Engineer: The target is a DUF302 domain-containing protein from Halomonas, with this sequence: MRPFYGLGIAVLGGLLSQPVLAERDNGIEHVTSDSAYSTVVRQLNTALEDNGLNIMATVNHGQNAANNDLELPSTMTFIFGNPKAGTPMMQCQGSVALDLPQKMVVRETDDGVRLEWNDPHYLAERHGLEECDLPLDNVADVLRDVAESAAQ

The starting design is a 64-residue minibinder: MKLTIDEALAIFKKFSLENPKDTEGLEKLYQAFAEMYKNGELDADEKEMKFLYSFYKLNQPDAQ

Predicted starting complex, target first:
């Protein structure tokens, strides 16, 4: 026979630690410009050409929305690349072709015109490129230089 | 004073958003800017005029 002792209210001791939701690195780099949207688009086109980046496609999301009676702040995606940079990445891991060619978005926001692009180091982690000898810092620097030139 | 390339681009963007699917109006606006350039009324160089043409094409209703 085992006696049960009376249950006192067991207050679970201690403050429940609220989970610290670590801000997830989503791999989106950005700069903001005070220049008008169409000025930034023109300057991005120039900066890509001046850096020897081939503009392969441009998607005018804002105009596509307007043409379908939908509202979207002005938004354009530039798709650009250089096979000398992209081919070694795909040789390392073929899956990176999902995220190539590189791209940059220009969009209007309440805080100005925003340029956004993928951090090459984020893509390298996503696709497992870290073991290959790839010039990811140089790619990241070129993309930031392009964005900063476009934002002027 | 001359119209600047960036003012022309802003006018073009506004027109295309306010008049979606108006292919004829968009073409007439582009031709007007091209004529202003030839007459010295648009402050642009050849590289900027090439971009204006590309921007016109990007604002067409059937760009695919």
């Amino acid at each position: 026979m085992r006696p049960f002792y009376g249950l006192g209210i067991a207050v679970l001791g201690g403050l429940l630690s609220q989970p610290v939701l670590a801000e997830r690195d989503n791999g989106i780099e950005h700069v903001t410009s005070d220049s008008a949207y169409s000025t930034v688009v023109r300057q991005l086109n120039t900066a890509l050409e001046d850096n020897g980046l081939n503009i392969m496609a441009t998607v005018n999301h804002g105009q596509n929305a307007a043409n379908n009676d939908l509202e979207l702040p002005s938004t354009m995606t530039f798709i650009f690349g250089n096979p000398k940079a992209g081919t070694p990445m795909m040789q390392c891991q073929g899956s990176v072709a999902l995220d190539l060619p590189q791209k940059m978005v220009v969009r209007e926001t309440d805080d100005g015109v925003r340029l956004e692009w993928n951090d090459p180091h984020y893509l390298a982690e996503r696709h497992g490129l870290e073991e290959c000898d790839l010039p990811l810092d140089n790619v990241a620097d070129v993309l930031r230089d392009v964005a900063e030139s476009a934002a002027q | 004073m001359k119209l600047t390339i960036d003012e022309a681009l802003a006018i073009f963007k506004k027109f295309s958003l306010e008049n979606p699917k108006d292919t004829e109006g968009l073409e007439k606006l582009y031709q007007a800017f091209a004529e202003m350039y030839k007459n010295g009324e648009l402050d642009a160089d050849e590289k900027e005029m090439k971009f204006l043409y590309s921007f016109y094409k990007l604002n067409q209703p059937d760009a695919q």

How does it sit on the target?

Analyst: Every structure and effect described here comes from computational prediction, with nothing measured. The binder docks mainly through helices 1 and 3. Its I5, L9 and F51 gather around the target's R42, which forms salt bridges with binder D6 and E48. Along helix 3, F55 rests against target V41, while L58 and N59 hydrogen-bond to target N60.

Engineer: What happens with S16V in helix 1 and L58F in helix 3?

Analyst: This candidate ranks far worse, so the starting design remains the baseline. S16 hydrogen-bonds to target Q63, and L58 fits against target T58 and M76. Valine lacks the hydroxyl and phenylalanine may be too bulky, but the candidate cannot be placed reliably, leaving the cause uncertain.

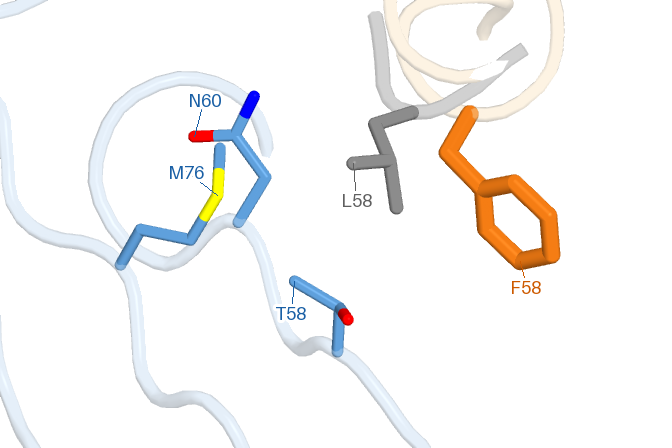
L58F, overlaid on the earlier pose near target T58, N60 and M76, with the old side chain gray, the new one orange and target residues blue. Throughout, dashed lines are the polar contacts of just the one model drawn; the discussion ignores those that don't recur across predictions.

Engineer: What about S54K, in helix 3?

Analyst: Predicted affinity is higher, and this becomes the baseline. Serine has no lasting contact there, whereas lysine hydrogen-bonds to target N45, probably because its longer side chain spans the gap. The gain comes even though binder K21 loses its hydrogen bond to the backbone of target N67.

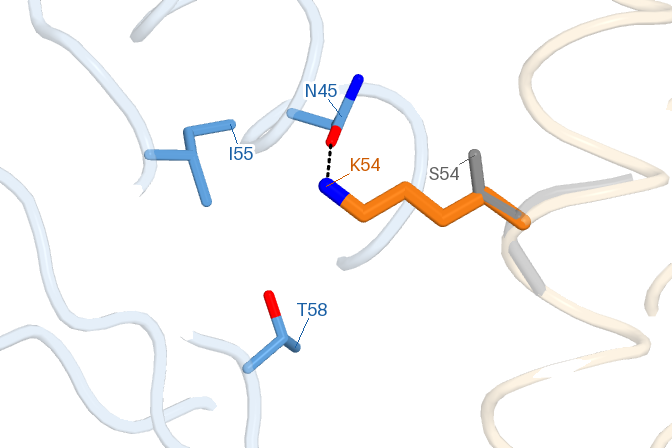
S54K beside target N45, I55 and T58.

Engineer: And K13H with L17K, both in helix 1?

Analyst: The pair ranks better and joins S54K in the baseline. Histidine keeps position 13's packing against target Y37 and its hydrogen bond to target S74. The salt bridge to target E108 passes to the new K17, whose leucine predecessor leans on target Q63. Elsewhere, binder S16 lets go of Q63, binder P20 engages target Q63 and A66, and binder A10 gains a backbone hydrogen bond to target S38. Position 17 may be a better place for the positive charge, though neither substitution can be credited alone.

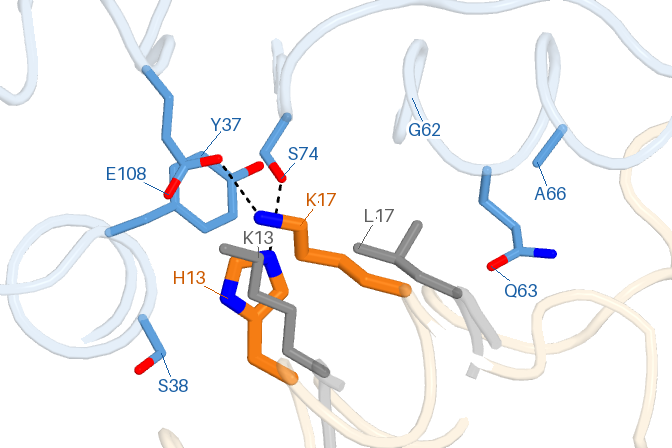
K13H and L17K among target residues including Y37, Q63, S74 and E108.

Engineer: How do the loop substitutions M1E and Q60M fare?

Analyst: They rank about the same, and neither is kept. Position 1 has no steady partner either way. Binder Q60 only grazes target Q63 and N67, and methionine merely brushes Q63, so little changes at the interface.

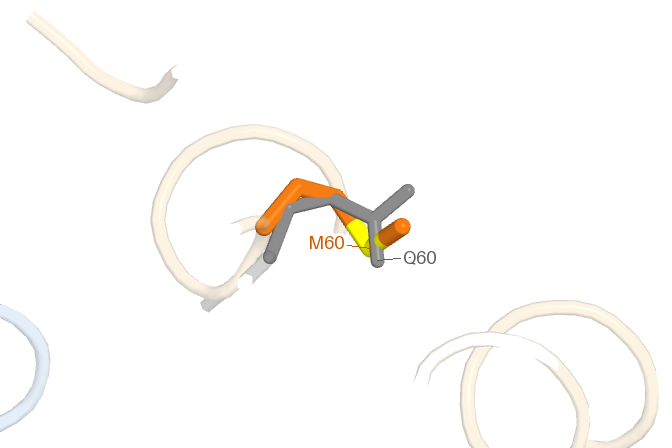
Q60M, with no target residue close enough to draw.

Engineer: What do I5Q in helix 1 and A63Y in the tail do?

Analyst: They bring a large predicted loss. Glutamine gives up most of isoleucine's packing against target R42, and binder K47 loses its salt bridges to target E49 and D50. The tyrosine only skims target T58 and N64, where alanine has no stable contact. Losing nonpolar cover for the arginine is a plausible cause, but the tyrosine could contribute.

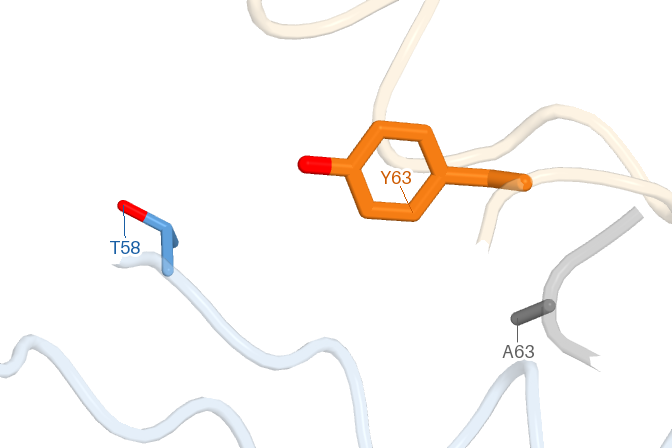
A63Y near target T58, with the old binder overlaid on the new pose.

Engineer: What if helix 3 carries K54V?

Analyst: It ranks lower, so lysine stays. In the baseline, K54 hydrogen-bonds to target N45 and T58, while valine holds on to nothing. Since both serine and valine trail lysine, this position seems to need length together with a polar tip.

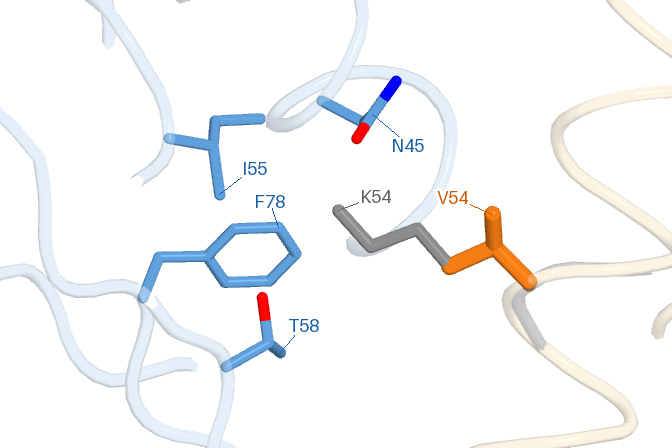
K54V beside target N45, I55, T58 and F78.

Engineer: And M1E by itself?

Analyst: It is predicted to be harmless, but is not adopted. Neither side chain engages the target from the binder's N-terminus. Binder P61 picks up a backbone hydrogen bond to target N67, with no evident benefit.

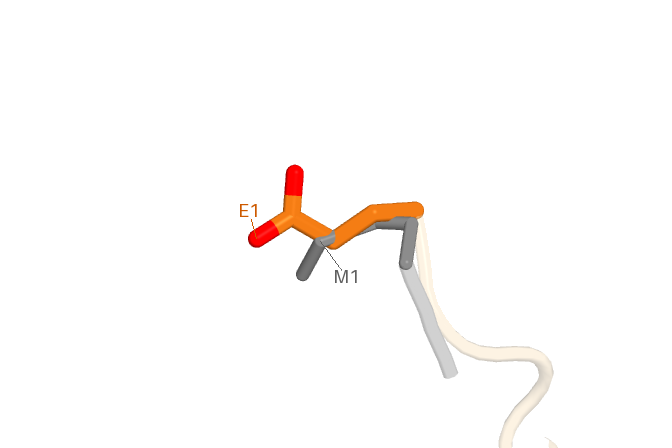
M1E, with no target residue within drawing range.

Engineer: How about F33L in helix 2, together with Q60M?

Analyst: Predicted affinity is essentially unchanged, and the baseline stands. Position 33 stays hydrophobic and off the interface, while residue 60 skirts target Q63 and N67 as either glutamine or methionine.

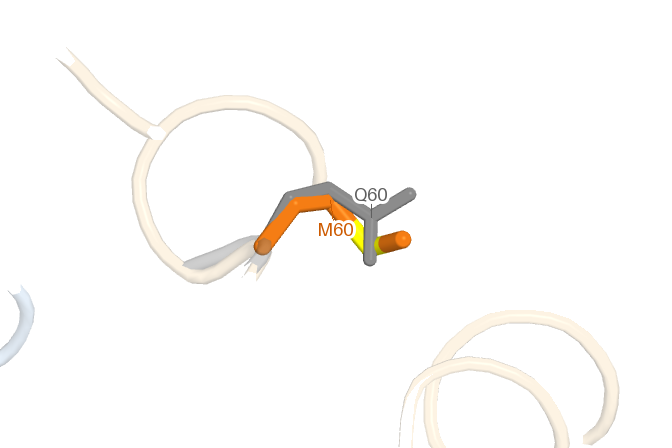
Q60M, shown without target residues because none is near enough.

Engineer: What comes of K17H with N59V?

Analyst: The combination is predicted to be harmful. Histidine, shorter and mostly uncharged, loses the salt bridge to target E108 and only brushes target S74. In helix 3, valine cannot reproduce asparagine's hydrogen bond to target N60 and just grazes that residue and Q63. Either missing polar contact could explain the drop.

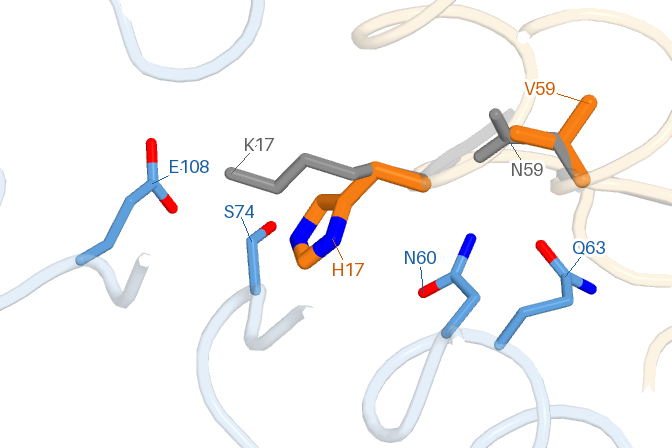
N59V and K17H with target N60, Q63, S74 and E108.

Engineer: And Q60M with D62G, both in the tail?

Analyst: This candidate ranks level with the baseline and is set aside. Residue 60 keeps only a glancing contact with target Q63, and residue 62 hardly meets target N67 with or without its acidic side chain.

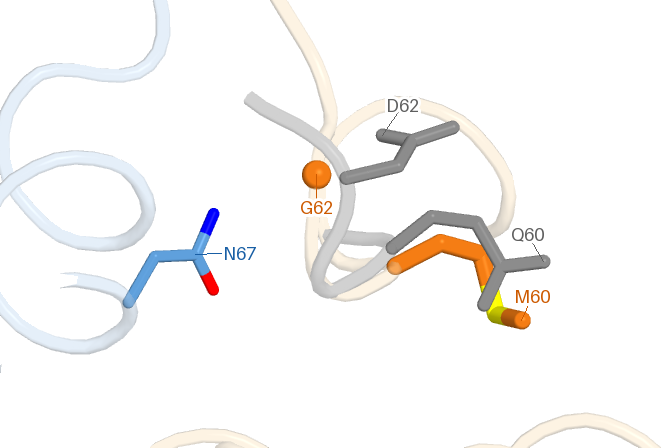
D62G and Q60M near target N67.

Engineer: What about I11M and K14A in helix 1?

Analyst: There is no clear predicted gain or loss, so neither carries forward. Although their helix lies against the target, these positions make no sustained contact before or after. Binder K47 loses its salt bridge to target E49, which suggests that bridge is dispensable.

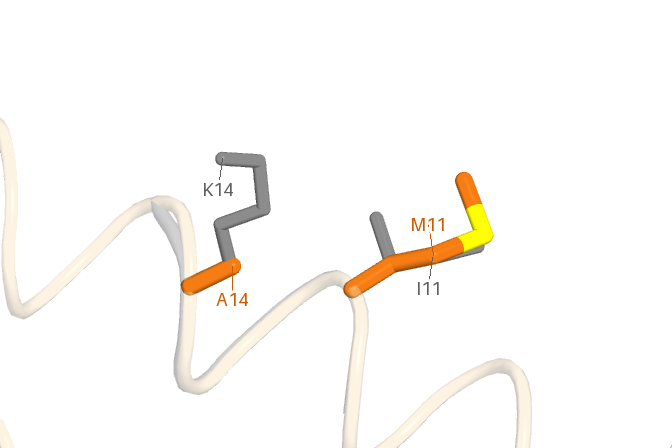
I11M and K14A, with no target residue close enough to show.

Engineer: How does D62G do alone?

Analyst: It ranks about the same, leaving the baseline in place. Both aspartate and glycine sit at the fringe of target N67, so the negative charge appears to contribute little.

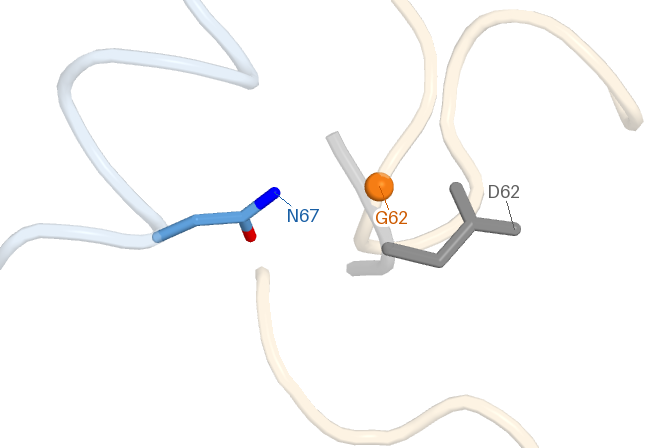
D62G beside target N67.

Engineer: What follows from L9Q and K17N in helix 1?

Analyst: Predicted affinity is far lower. Like leucine, Q9 lies against target R42, and it adds hydrogen bonds to that arginine and the backbone of target S38. Binder D6 also gains a hydrogen bond to target T39. However, N17 loses the salt bridge to target E108 and only skims target S74, while binder K47 parts from target E49. Extra hydrogen bonds do not guarantee a gain: burying a polar amide may be costly, the E108 bridge may matter, or both.

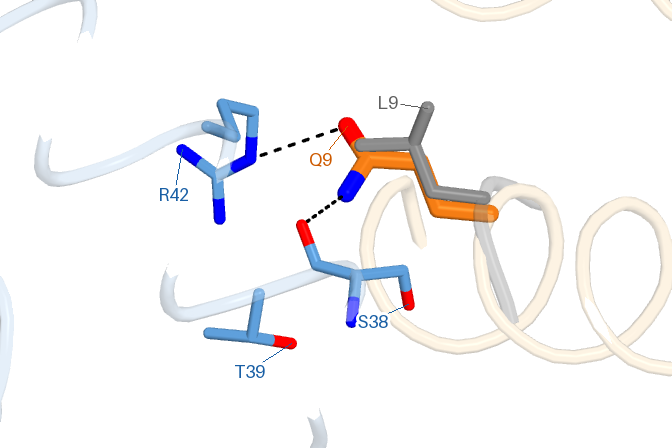
L9Q with target S38, T39 and R42.

Engineer: And F33L combined with D62G?

Analyst: Together they are predicted to be harmless, though they are not retained. Residue 33 remains off the interface and residue 62 at the edge of target N67. Binder K47 again loses its bridge to target E49 at no apparent cost.

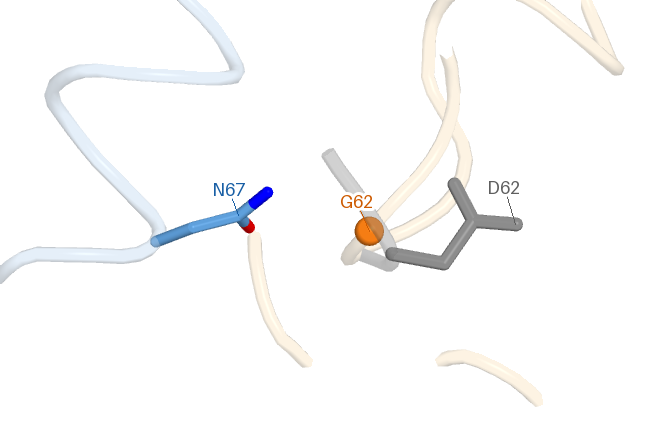
D62G next to target N67.

Engineer: What does Q60M do on its own?

Analyst: The ranking hardly moves, and glutamine stays. Either side chain only brushes target Q63 and N67, consistent with the neutral results for the pairs containing this substitution.

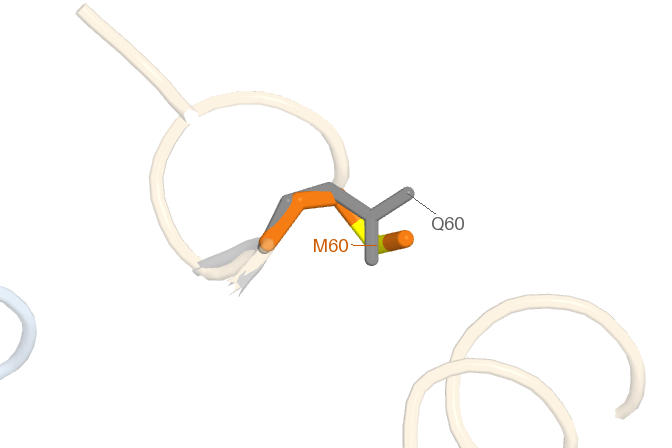
Q60M, with the target's residues too distant to draw.

Engineer: How about E7Q, in helix 1?

Analyst: Predicted affinity holds steady, as does the baseline. Unlike its binder neighbour D6, residue 7 has no regular partner on the target in either form, which probably explains why removing its charge matters so little.

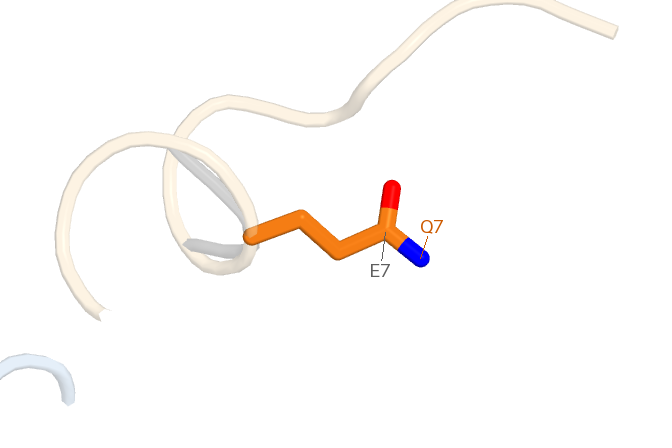
E7Q, with no target residue near enough to appear.

Engineer: And F55D, in helix 3?

Analyst: That is a predicted loss. The baseline's phenylalanine ring lies against target S38 and V41, whereas aspartate makes no lasting contact. A short, charged side chain is likely a poor replacement for a ring covering valine's nonpolar surface.

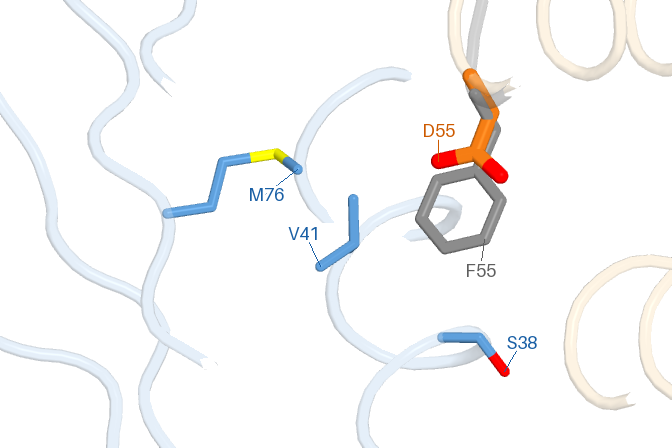
F55D with target S38, V41 and M76.

Engineer: What about F55A with N59D?

Analyst: This candidate ranks far lower. Alanine makes a backbone hydrogen bond to target N60 but gives up the ring's packing on target S38 and V41. D59 loses asparagine's hydrogen bond to target N60, perhaps because a carboxylate cannot act as a donor. Binder P20, K21 and K47 also lose contacts with target Q63, N67 and D50, respectively. The disruption is widespread and cannot be assigned to either substitution alone.

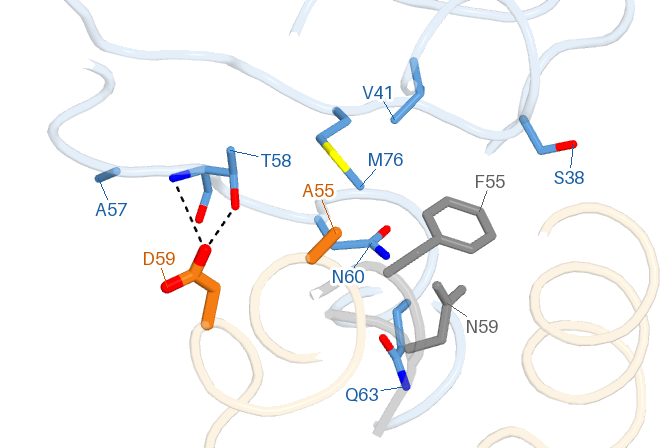
F55A and N59D among target residues including S38, V41, N60 and Q63.

Engineer: Which design comes out best overall?

Analyst: The one carrying S54K, K13H and L17K, which ranks far better than the start and has a confidently predicted interface: MKLTIDEALAIFHKFSKENPKDTEGLEKLYQAFAEMYKNGELDADEKEMKFLYKFYKLNQPDAQ

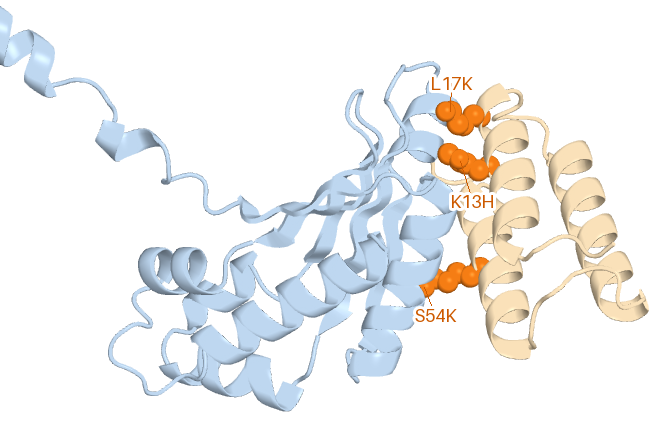
The whole final complex, with the target pale blue, the binder pale orange and the side chains changed from the start as orange spheres.

Engineer: So what does this target want from a binder?

Analyst: The predictions favor nonpolar packing around target V41 and R42, bordered by polar side chains long enough to reach their partners. Single substitutions give the clearest evidence: lysine at binder position 54 to reach target N45 and T58, and phenylalanine at 55 to cover target S38 and V41.

Paired substitutions suggest, less directly, keeping aliphatic residues at binder positions 5 and 9 against target R42, and leucine at 58 against target T58 and M76. They also point to histidine at 13 beside target Y37 and S74, lysine at 17 for target E108, and asparagine at 59 for target N60. Binder D6, E48 and F51 complete the modelled cluster around R42, though no candidate tests them.

The predictions argue against shortening the lysines at 17 and 54, putting polar or charged groups in the nonpolar patch, or removing the amide at 59. A bulkier residue at 58 is also suspect. The substitutions tried at binder positions 1, 7, 11, 14, 33, 60 and 62, which have little or no target contact, leave predicted affinity about where it is.